# Reading the interface of a minibinder for a HepT-like protein

A phenylalanine lies among valines and isoleucines on the helical surface of our target, a HepT-like domain-containing protein from Rhizobiaceae. Acidic and polar residues border this hydrophobic strip, and an 85-residue helical minibinder is modelled against it. Every structure and every shift in binding described here comes from computation, with no measurement to confirm it.

Target sequence: MAHYYEAHSHEVLAGDWGAVSAVAAGIHNVYNGIEDILLSIARDVDDYVPTGGSAHQDILDQMAAAINGRRPALLNLSLYDHLFELKAFRHLVRHKYGFDLKPEKVAANFDLINAIFPEFIDAVVSLEKAMLEEIHDPANESKPGSR

Starting binder: MSKKEKKKLKKKIKVFFKDQKKLAEIAIELAYENAVSEEAKEELEELFEEVENTDEDDPESLKELYKKLQKLNKKYFKERKEEYQ

Predicted structure:
């Protein structure tokens, strides 16, 4: 594997800001994708979308709770804790670019995303299946989409 | 959710899969550049090829791939942390 990044070994040894920044930006983009999925669920299932300065945390809290008559909790405790930790990394990338982008921190957060990924996909797929199969809006005790 | 809303959610999940696949490729290259052993380098090369060849339209294959990434990265990340101590 003769890769372009490997051919620039001096960039890695000198704390290559380009390569480290690309991974950090990728981590940030993946977290935003997760959050966008959570926001879609909040909008389309919960009928409540958090806004304001605490929205990033509020969406995690919302998805960790069951909503009676609408959905079970999406995030179990482990997944919630992992996403909470990843959210903090997102904040650092945005505000301290270049200072705290050490390769070991980036690698640790990449490992965190890899632990999250299969569990998050399972959670979302399971929710989608549950919503598709039982609903017809299981607020079924009453009229779905009723006023 | 309506059928239309489910389709939109699926598209967002697909974009997420593509972003994750790209991140994995970049991170493996970075791990490769920082690998301390030839065994680690060979395993990272094989994993990189596997990531490149995985169909992002197949969530189960992607899930299995990222479980392998989790195990491999934990192995090498843990070993580097111990070397620093």
């Amino acid at each position: 594997m003769a890769h372009y990044y490997e051919a620039h070994s001096h960039e890695v040894l000198a704390g290559d800001w380009g390569a480290v920044s690309a991974v950090a930006a990728g981590i940030h983009n993946v977290y935003n994708g997760i959050e966008d999925i959570l926001l879609s669920i909040a909008r389309d299932v919960d009928d409540y979308v958090p806004t304001g300065g605490s929205a990033h945390q509020d969406i995690l809290d919302q998805m960790a709770a069951a909503i009676n008559g609408r959905r079970p909790a999406l995030l179990n405790l482990s997944l919630y804790d992992h996403l909470f930790e990843l959210k903090a990394f997102r904040h650092l990338v945005r505000h301290k670019y270049g200072f705290d982008l050490k390769p070991e921190k980036v690698a640790a957060n990449f490992d965190l995303i890899n632990a999250i990924f299969p569990e998050f996909i399972d959670a979302v797929v399971s929710l989608e299946k549950a919503m598709l199969e039982e609903i017809h809006d299981p607020a079924n005790e009453s009229k779905p989409g009723s006023r | 959710m309506s059928k239309k809303e489910k389709k939109k959610l699926k598209k967002k999940i697909k974009v997420f899969f593509k972003d994750q696949k790209k991140l994995a490729e970049i991170a493996i290259e970075l791990a490769y550049e920082n690998a301390v052993s030839e065994e680690a380098k060979e395993e990272l090369e094989e994993l990189f090829e596997e990531v490149e060849n995985t169909d992002e339209d197949d969530p189960e294959s992607l899930k299995e791939l990222y479980k392998k990434l989790q195990k491999l990265n934990k192995k090498y990340f843990k070993e580097r942390k111990e070397e620093y101590q």

That phenylalanine is the target's Phe117. The binder's first helix runs along the strip, with its third helix alongside. Each step makes one or more mutations in the template, the best design so far, and is compared with it.

## The rim and the outer positions

What happens when the first step changes binder glutamate 5 to methionine?

Prediction: modelled binding is essentially unchanged, so the template stays. Glu5, early in the first helix, lies against the like-charged target Asp44. Methionine removes that pairing and also reaches target Val45, but this apparently counts for little at the rim.

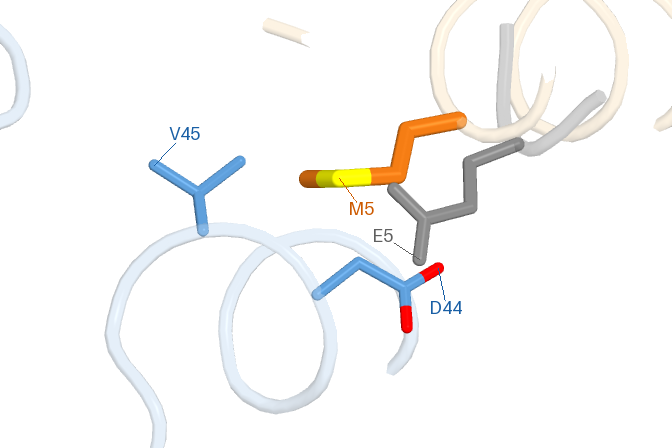
Glutamate 5 to methionine beside target Asp44 and Val45, with the old side chain gray, the new one orange and target residues blue. Each close-up shows one of several predicted models, with close polar atoms joined by dashes; a bond that most other predictions lack is treated as absent in the text.

How does the binder take glutamate 29 to glutamine, phenylalanine 48 to serine and lysine 74 to asparagine, all together?

Prediction: the combination is expected to be harmless, and it is not kept. Positions 29 and 48 have no lasting hold on the target before or after, and position 74 only grazes target Asp111. The pose moves, with contacts gained and lost elsewhere, to no net effect.

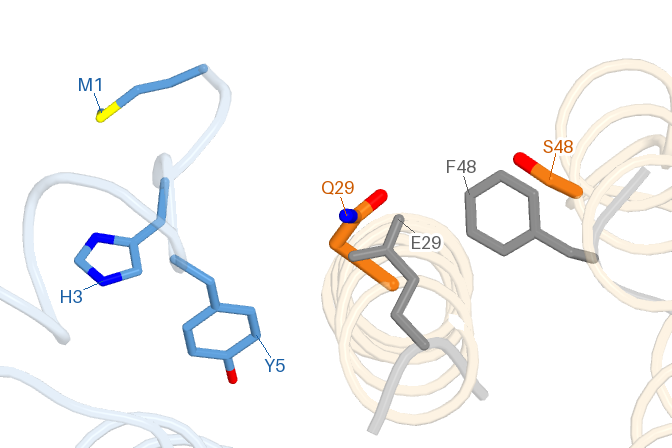
Glutamate 29 to glutamine and phenylalanine 48 to serine, with target Met1, His3 and Tyr5.

## The first helix and the ends of the chain

What follows from changing phenylalanine 17 to leucine, midway along the first helix?

Prediction: the design ranks better and becomes the template. Both side chains rest on target Phe117 and Ile121, so no new partner accounts for the gain. Leucine may simply fit this hydrophobic spot more comfortably than a rigid ring.

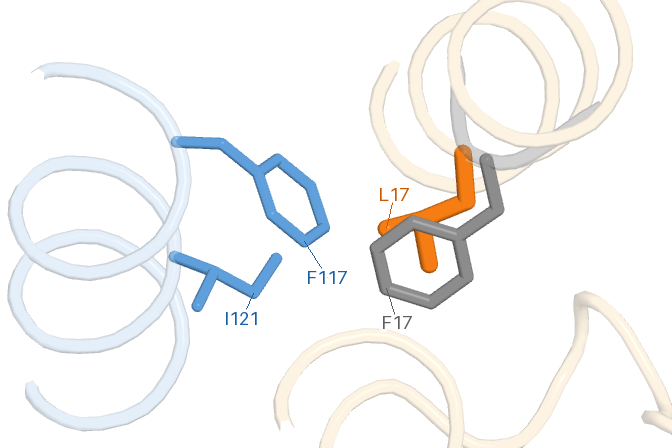
Phenylalanine 17 to leucine, with target Phe117 and Ile121.

Does changing arginine 80 to methionine, in the third helix, make a difference?

Prediction: it ranks about level with the template, which is retained. Neither side chain settles against the target, so trading a charge for a hydrophobic group probably has nothing to act on.

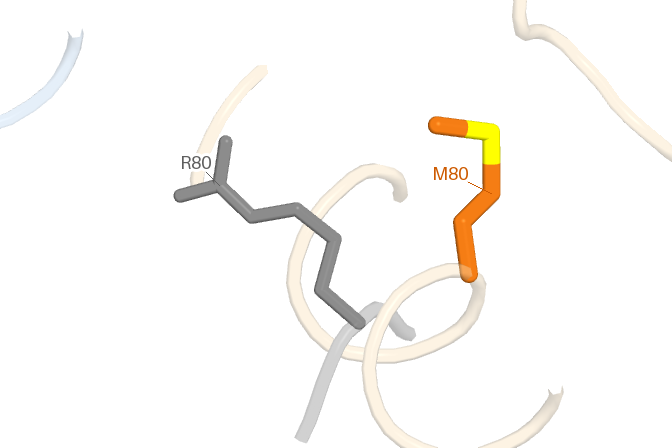
Arginine 80 to methionine, with the old binder laid onto the new pose and no target residue near enough to draw.

What about phenylalanine 16 to glutamine, in the first helix?

Prediction: expected affinity decreases sharply, and the mutation is dropped. Phe16 nestles among target Val30, Ile34, Ile37, Phe117, Phe120 and Ile121. With glutamine, the binder cannot be placed with confidence, so its new contacts are unknown. A polar amide is probably a poor substitute for a broad ring in such oily surroundings.

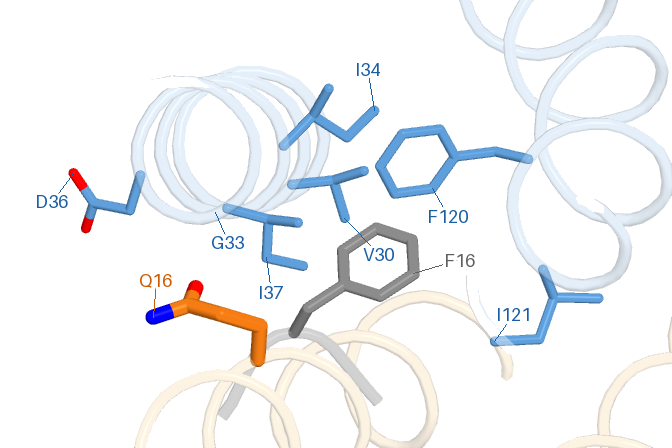
Phenylalanine 16 to glutamine, with the variant laid onto the earlier pose among target residues including Val30, Ile34, Ile37 and Phe120.

Where does lysine 6 to serine, near the start of that helix, leave the design?

Prediction: computed binding is improved, and Ser6 joins Leu17 in the template. Lys6 hydrogen-bonds to the backbone of target Met131 and leans on Met131 and Ile135. Serine only brushes those residues, along with target Glu128 and Leu132. The lighter contact does not explain the gain, though holding a long, flexible lysine here may carry a cost.

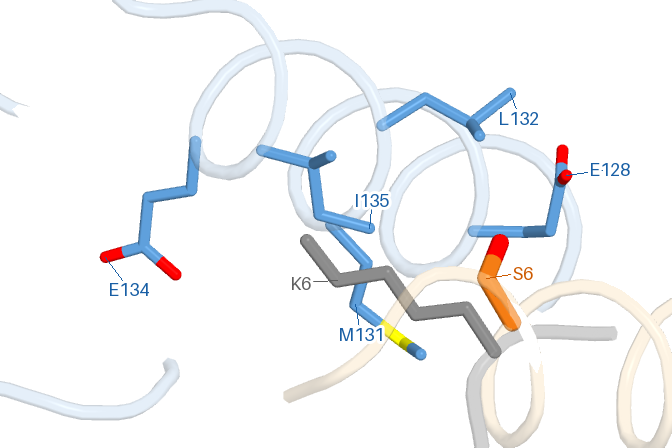
Lysine 6 to serine, with target Glu128, Met131, Leu132 and Ile135.

How does leucine 23 to valine, farther along the first helix, turn out?

Prediction: this design ranks far worse and is set aside. Leu23 spans target Gly26, Ile27, Val30, Phe110 and Ile113, whereas valine reaches only Val30. The pose shifts, and binder Phe16 loses Val30. A target glycine leaves room for a binder side chain, and valine seems too short to fill it. Its branching near the backbone also suits helices less well.

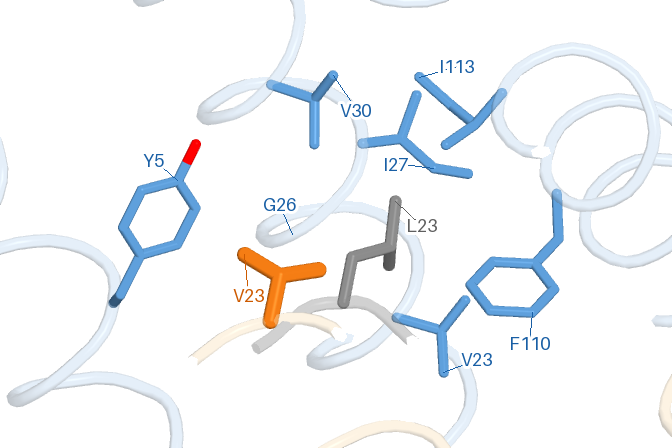
Leucine 23 to valine, with target Gly26, Ile27, Val30, Phe110 and Ile113.

What if glutamate 5 goes to tyrosine?

Prediction: the mutation is expected neither to help nor to hurt, and Glu5 stays. The ring lies against target Asp44, as glutamate does. Since methionine also makes little difference, the neighbouring negative charges seem to cost little, perhaps because water screens them.

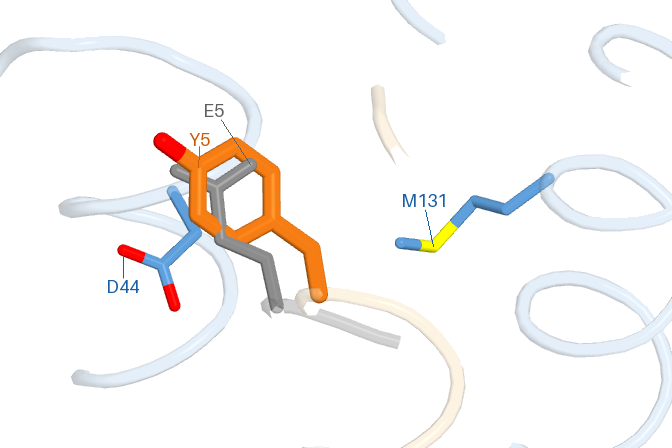
Glutamate 5 to tyrosine, with target Asp44 and Met131.

## The hydrophobic strip

What comes of changing leucine 62 to lysine, in the third helix?

Prediction: modelled affinity decreases, so the template stands. Leu62 rests on target Phe117. With lysine the binder takes a different pose, in which Lys62 forms a salt bridge with target Glu128. The charge probably suits the aromatic surface poorly, and the new ion pair does not appear to compensate.

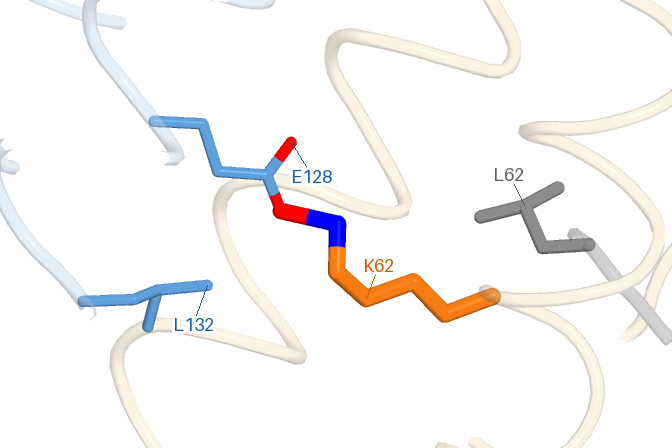
Leucine 62 to lysine, with the old binder laid onto the new pose near target Glu128 and Leu132.

How do leucine 17 to valine, leucine 23 to aspartate and glutamate 45 to glutamine fare as a set?

Prediction: together they are expected to hurt badly, and none is carried forward. Binder Val17 no longer holds target Phe117 or Ile121, and Asp23 merely skims target Gly26 and Asn29 as the pose shifts. In the second helix, position 45 loses touch with target Met1. Shortening one leucine and replacing another with a charge plausibly undoes the hydrophobic packing, but the blame cannot be divided among the mutations.

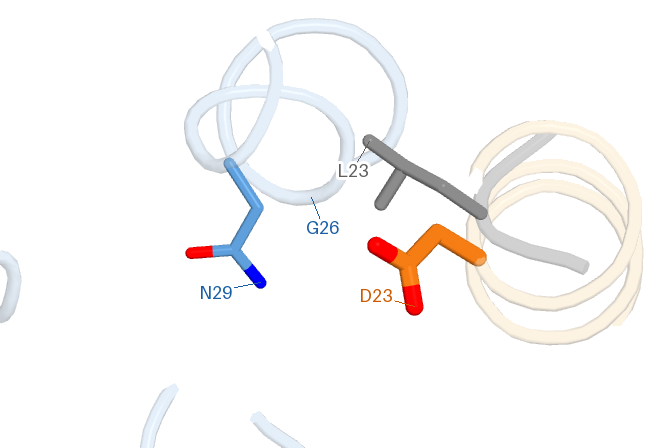
Leucine 23 to aspartate, with the old binder laid onto the new pose near target Gly26 and Asn29.

And what of leucine 62 to phenylalanine?

Prediction: the variant ranks worse, and Leu62 remains. The ring still meets target Phe117, and binder Ser6 even gains a hydrogen bond to target Glu128, so the contacts offer no clear cause. Taken with the lysine result, this suggests the position needs leucine's size and shape as well as its hydrophobicity.

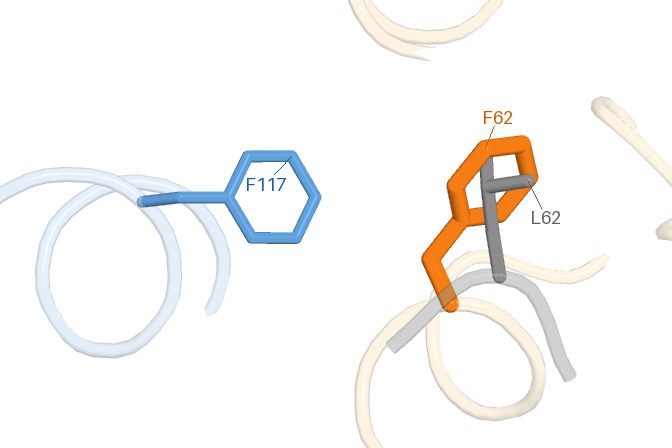
Leucine 62 to phenylalanine, with the old binder laid onto the new pose beside target Phe117.

What happens on returning leucine 17 to phenylalanine, now that Ser6 is present?

Prediction: computed binding is greatly reduced, and the template keeps Leu17. The ring touches the same target Phe117 and Ile121, but binder Phe16 loses target Ile121 and binder Lys63 loses packing against target Asp122. It may crowd its neighbours. The direction agrees with the earlier swap, though the contacts do not explain the larger effect.

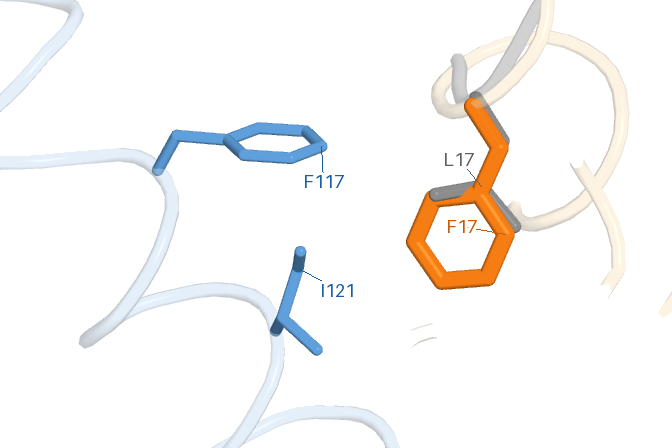
Leucine 17 to phenylalanine, with target Phe117 and Ile121.

## The borders of the site

Does it matter if lysine 12 goes to arginine, in the first helix?

Prediction: expected affinity stays about where it is, as does the template. Lys12 lies against target Asp36 and Ser40, and arginine keeps only Asp36. Both offer a positive charge beside an acid, which may make them interchangeable.

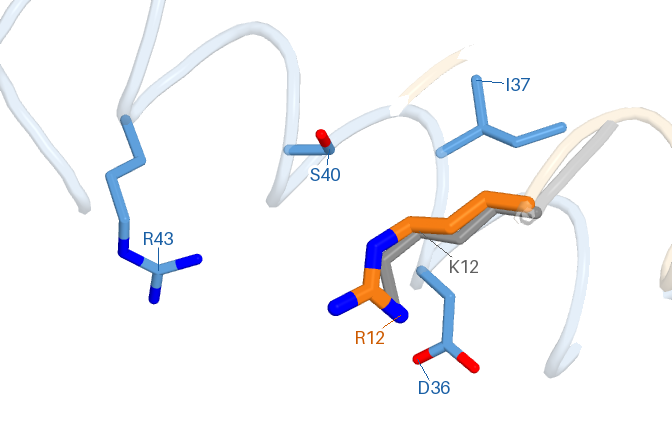
Lysine 12 to arginine, with target Asp36, Ile37, Ser40 and Arg43.

How about lysine 3 to arginine, at the start of the same helix?

Prediction: the swap is expected to be harmless but brings no gain, and it is not adopted. Lys3 touches target Ile135, while arginine finds no regular partner. That peripheral contact appears dispensable.

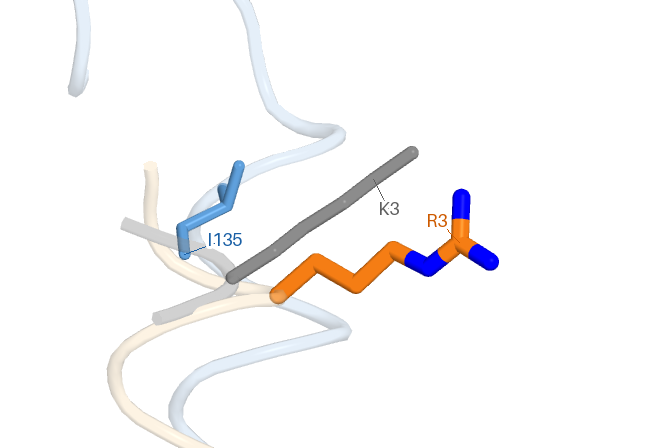
Lysine 3 to arginine, with target Ile135.

What is the effect of glutamine 70 to leucine, in the third helix?

Prediction: the mutation is expected to hurt, so Gln70 stays. Both residues sit against target Asn114. No hydrogen bond is seen to break, but an amide probably suits this polar neighbour better than a hydrocarbon does.

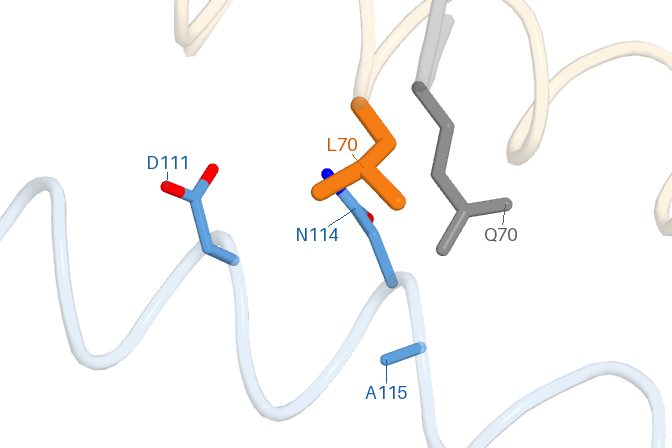
Glutamine 70 to leucine, with target Asp111, Asn114 and Ala115.

## Aromatic side chains at the interface

What happens with methionine 1 to tyrosine, aspartate 19 to tyrosine and glutamine 20 to tyrosine in a single step?

Prediction: modelled affinity increases, and all three enter the template. At the binder's tip, Tyr1 keeps methionine's contacts with target Asp44 and Met131 and adds Val45. In the first helix, Tyr19 settles onto target Asn29 and Val30, which aspartate hardly reaches. Tyr20 gives up target Val30, keeps Phe117, adds Ile113 and hydrogen-bonds to Asn114. Meanwhile, binder Tyr66 loses target Asn114 and Phe117.

Tyrosine pairs a packing surface with a polar tip, which plausibly suits places where hydrophobic and polar target residues meet. No single mutation can be given the credit.

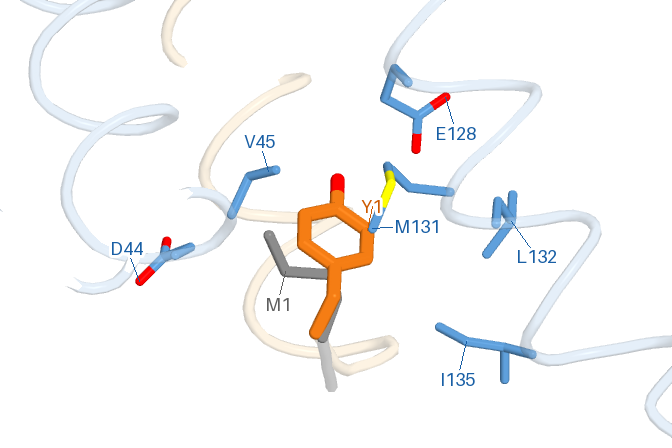
Methionine 1 to tyrosine, with target Asp44, Val45, Met131 and nearby residues.

How does the design respond to changing tyrosine 66 to phenylalanine, in the third helix?

Prediction: this is expected to be harmful, and the template is left alone. Tyr66 rests on target Pro118, whereas phenylalanine lies against target Phe110 and Asn114. Binder Asn73 also loses its hydrogen bond to the backbone of target Ala107. The hydroxyl has no evident bonding partner on the target, but it may help position the ring.

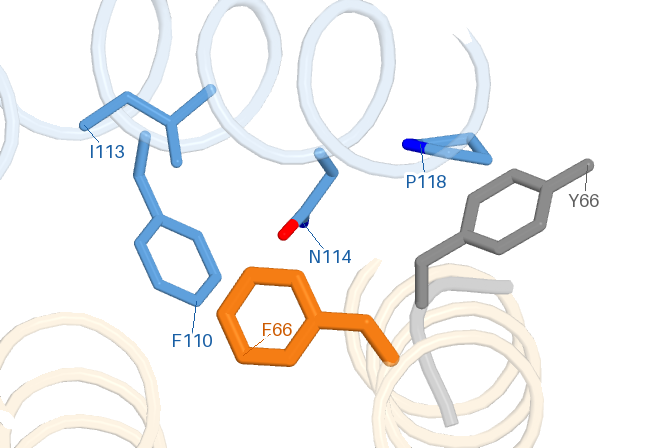
Tyrosine 66 to phenylalanine, with target Phe110, Ile113, Asn114 and Pro118.

What results from changing phenylalanine 16 to methionine?

Prediction: the design ranks much worse and is discarded. Phe16 covers the hollow lined by target Val30, Gly33, Ile34, Ile37, Phe117, Phe120 and Ile121. In a shifted pose, methionine meets target Glu128 and Met131 instead, and binder Tyr1 and Ile13 lose contacts too. Since glutamine also fares badly, the hollow probably needs the ring's bulk and shape, beyond hydrophobicity alone.

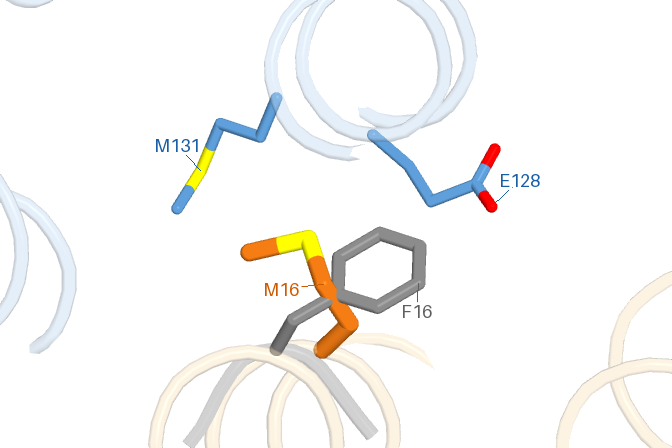
Phenylalanine 16 to methionine, with the old binder laid onto the new pose near target Glu128 and Met131.

## What this target wants from a binder

The best design carries Tyr1, Ser6, Leu17, Tyr19 and Tyr20. It ranks far better than the start, and its interface is predicted with confidence.

Final binder: YSKKESKKLKKKIKVFLKYYKKLAEIAIELAYENAVSEEAKEELEELFEEVENTDEDDPESLKELYKKLQKLNKKYFKERKEEYQ

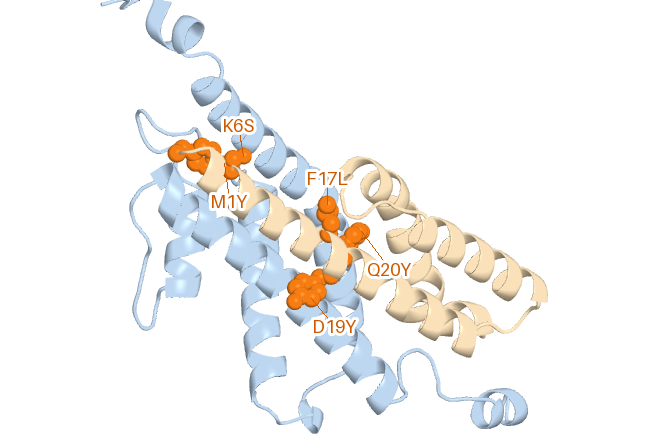
The whole final complex, with the target pale blue, the binder pale orange and side chains that differ from the start as orange spheres.

The predictions favor a closely fitted hydrophobic core. Binder Phe16 fills the central hollow, Leu23 reaches across target Gly26 toward Phe110 and Ile113, and leucines at binder positions 17 and 62 meet target Phe117.

Around that core, they favor side chains with some polarity: tyrosines at binder positions 1, 19 and 20 as a group, Tyr66 by target Pro118 and Gln70 by target Asn114. They also favor serine over lysine at binder position 6, where it hydrogen-bonds to target Glu128 in the final model. Binder positions 3, 5, 12 and 80 tolerate the substitutions tried, as do 29, 48 and 74 together.

The predictions argue against putting polar or charged groups in the core, shortening Leu23, replacing the ring of Phe16, or enlarging Leu17 or Leu62 to phenylalanine. They also discourage stripping the polar groups from Tyr66 and Gln70.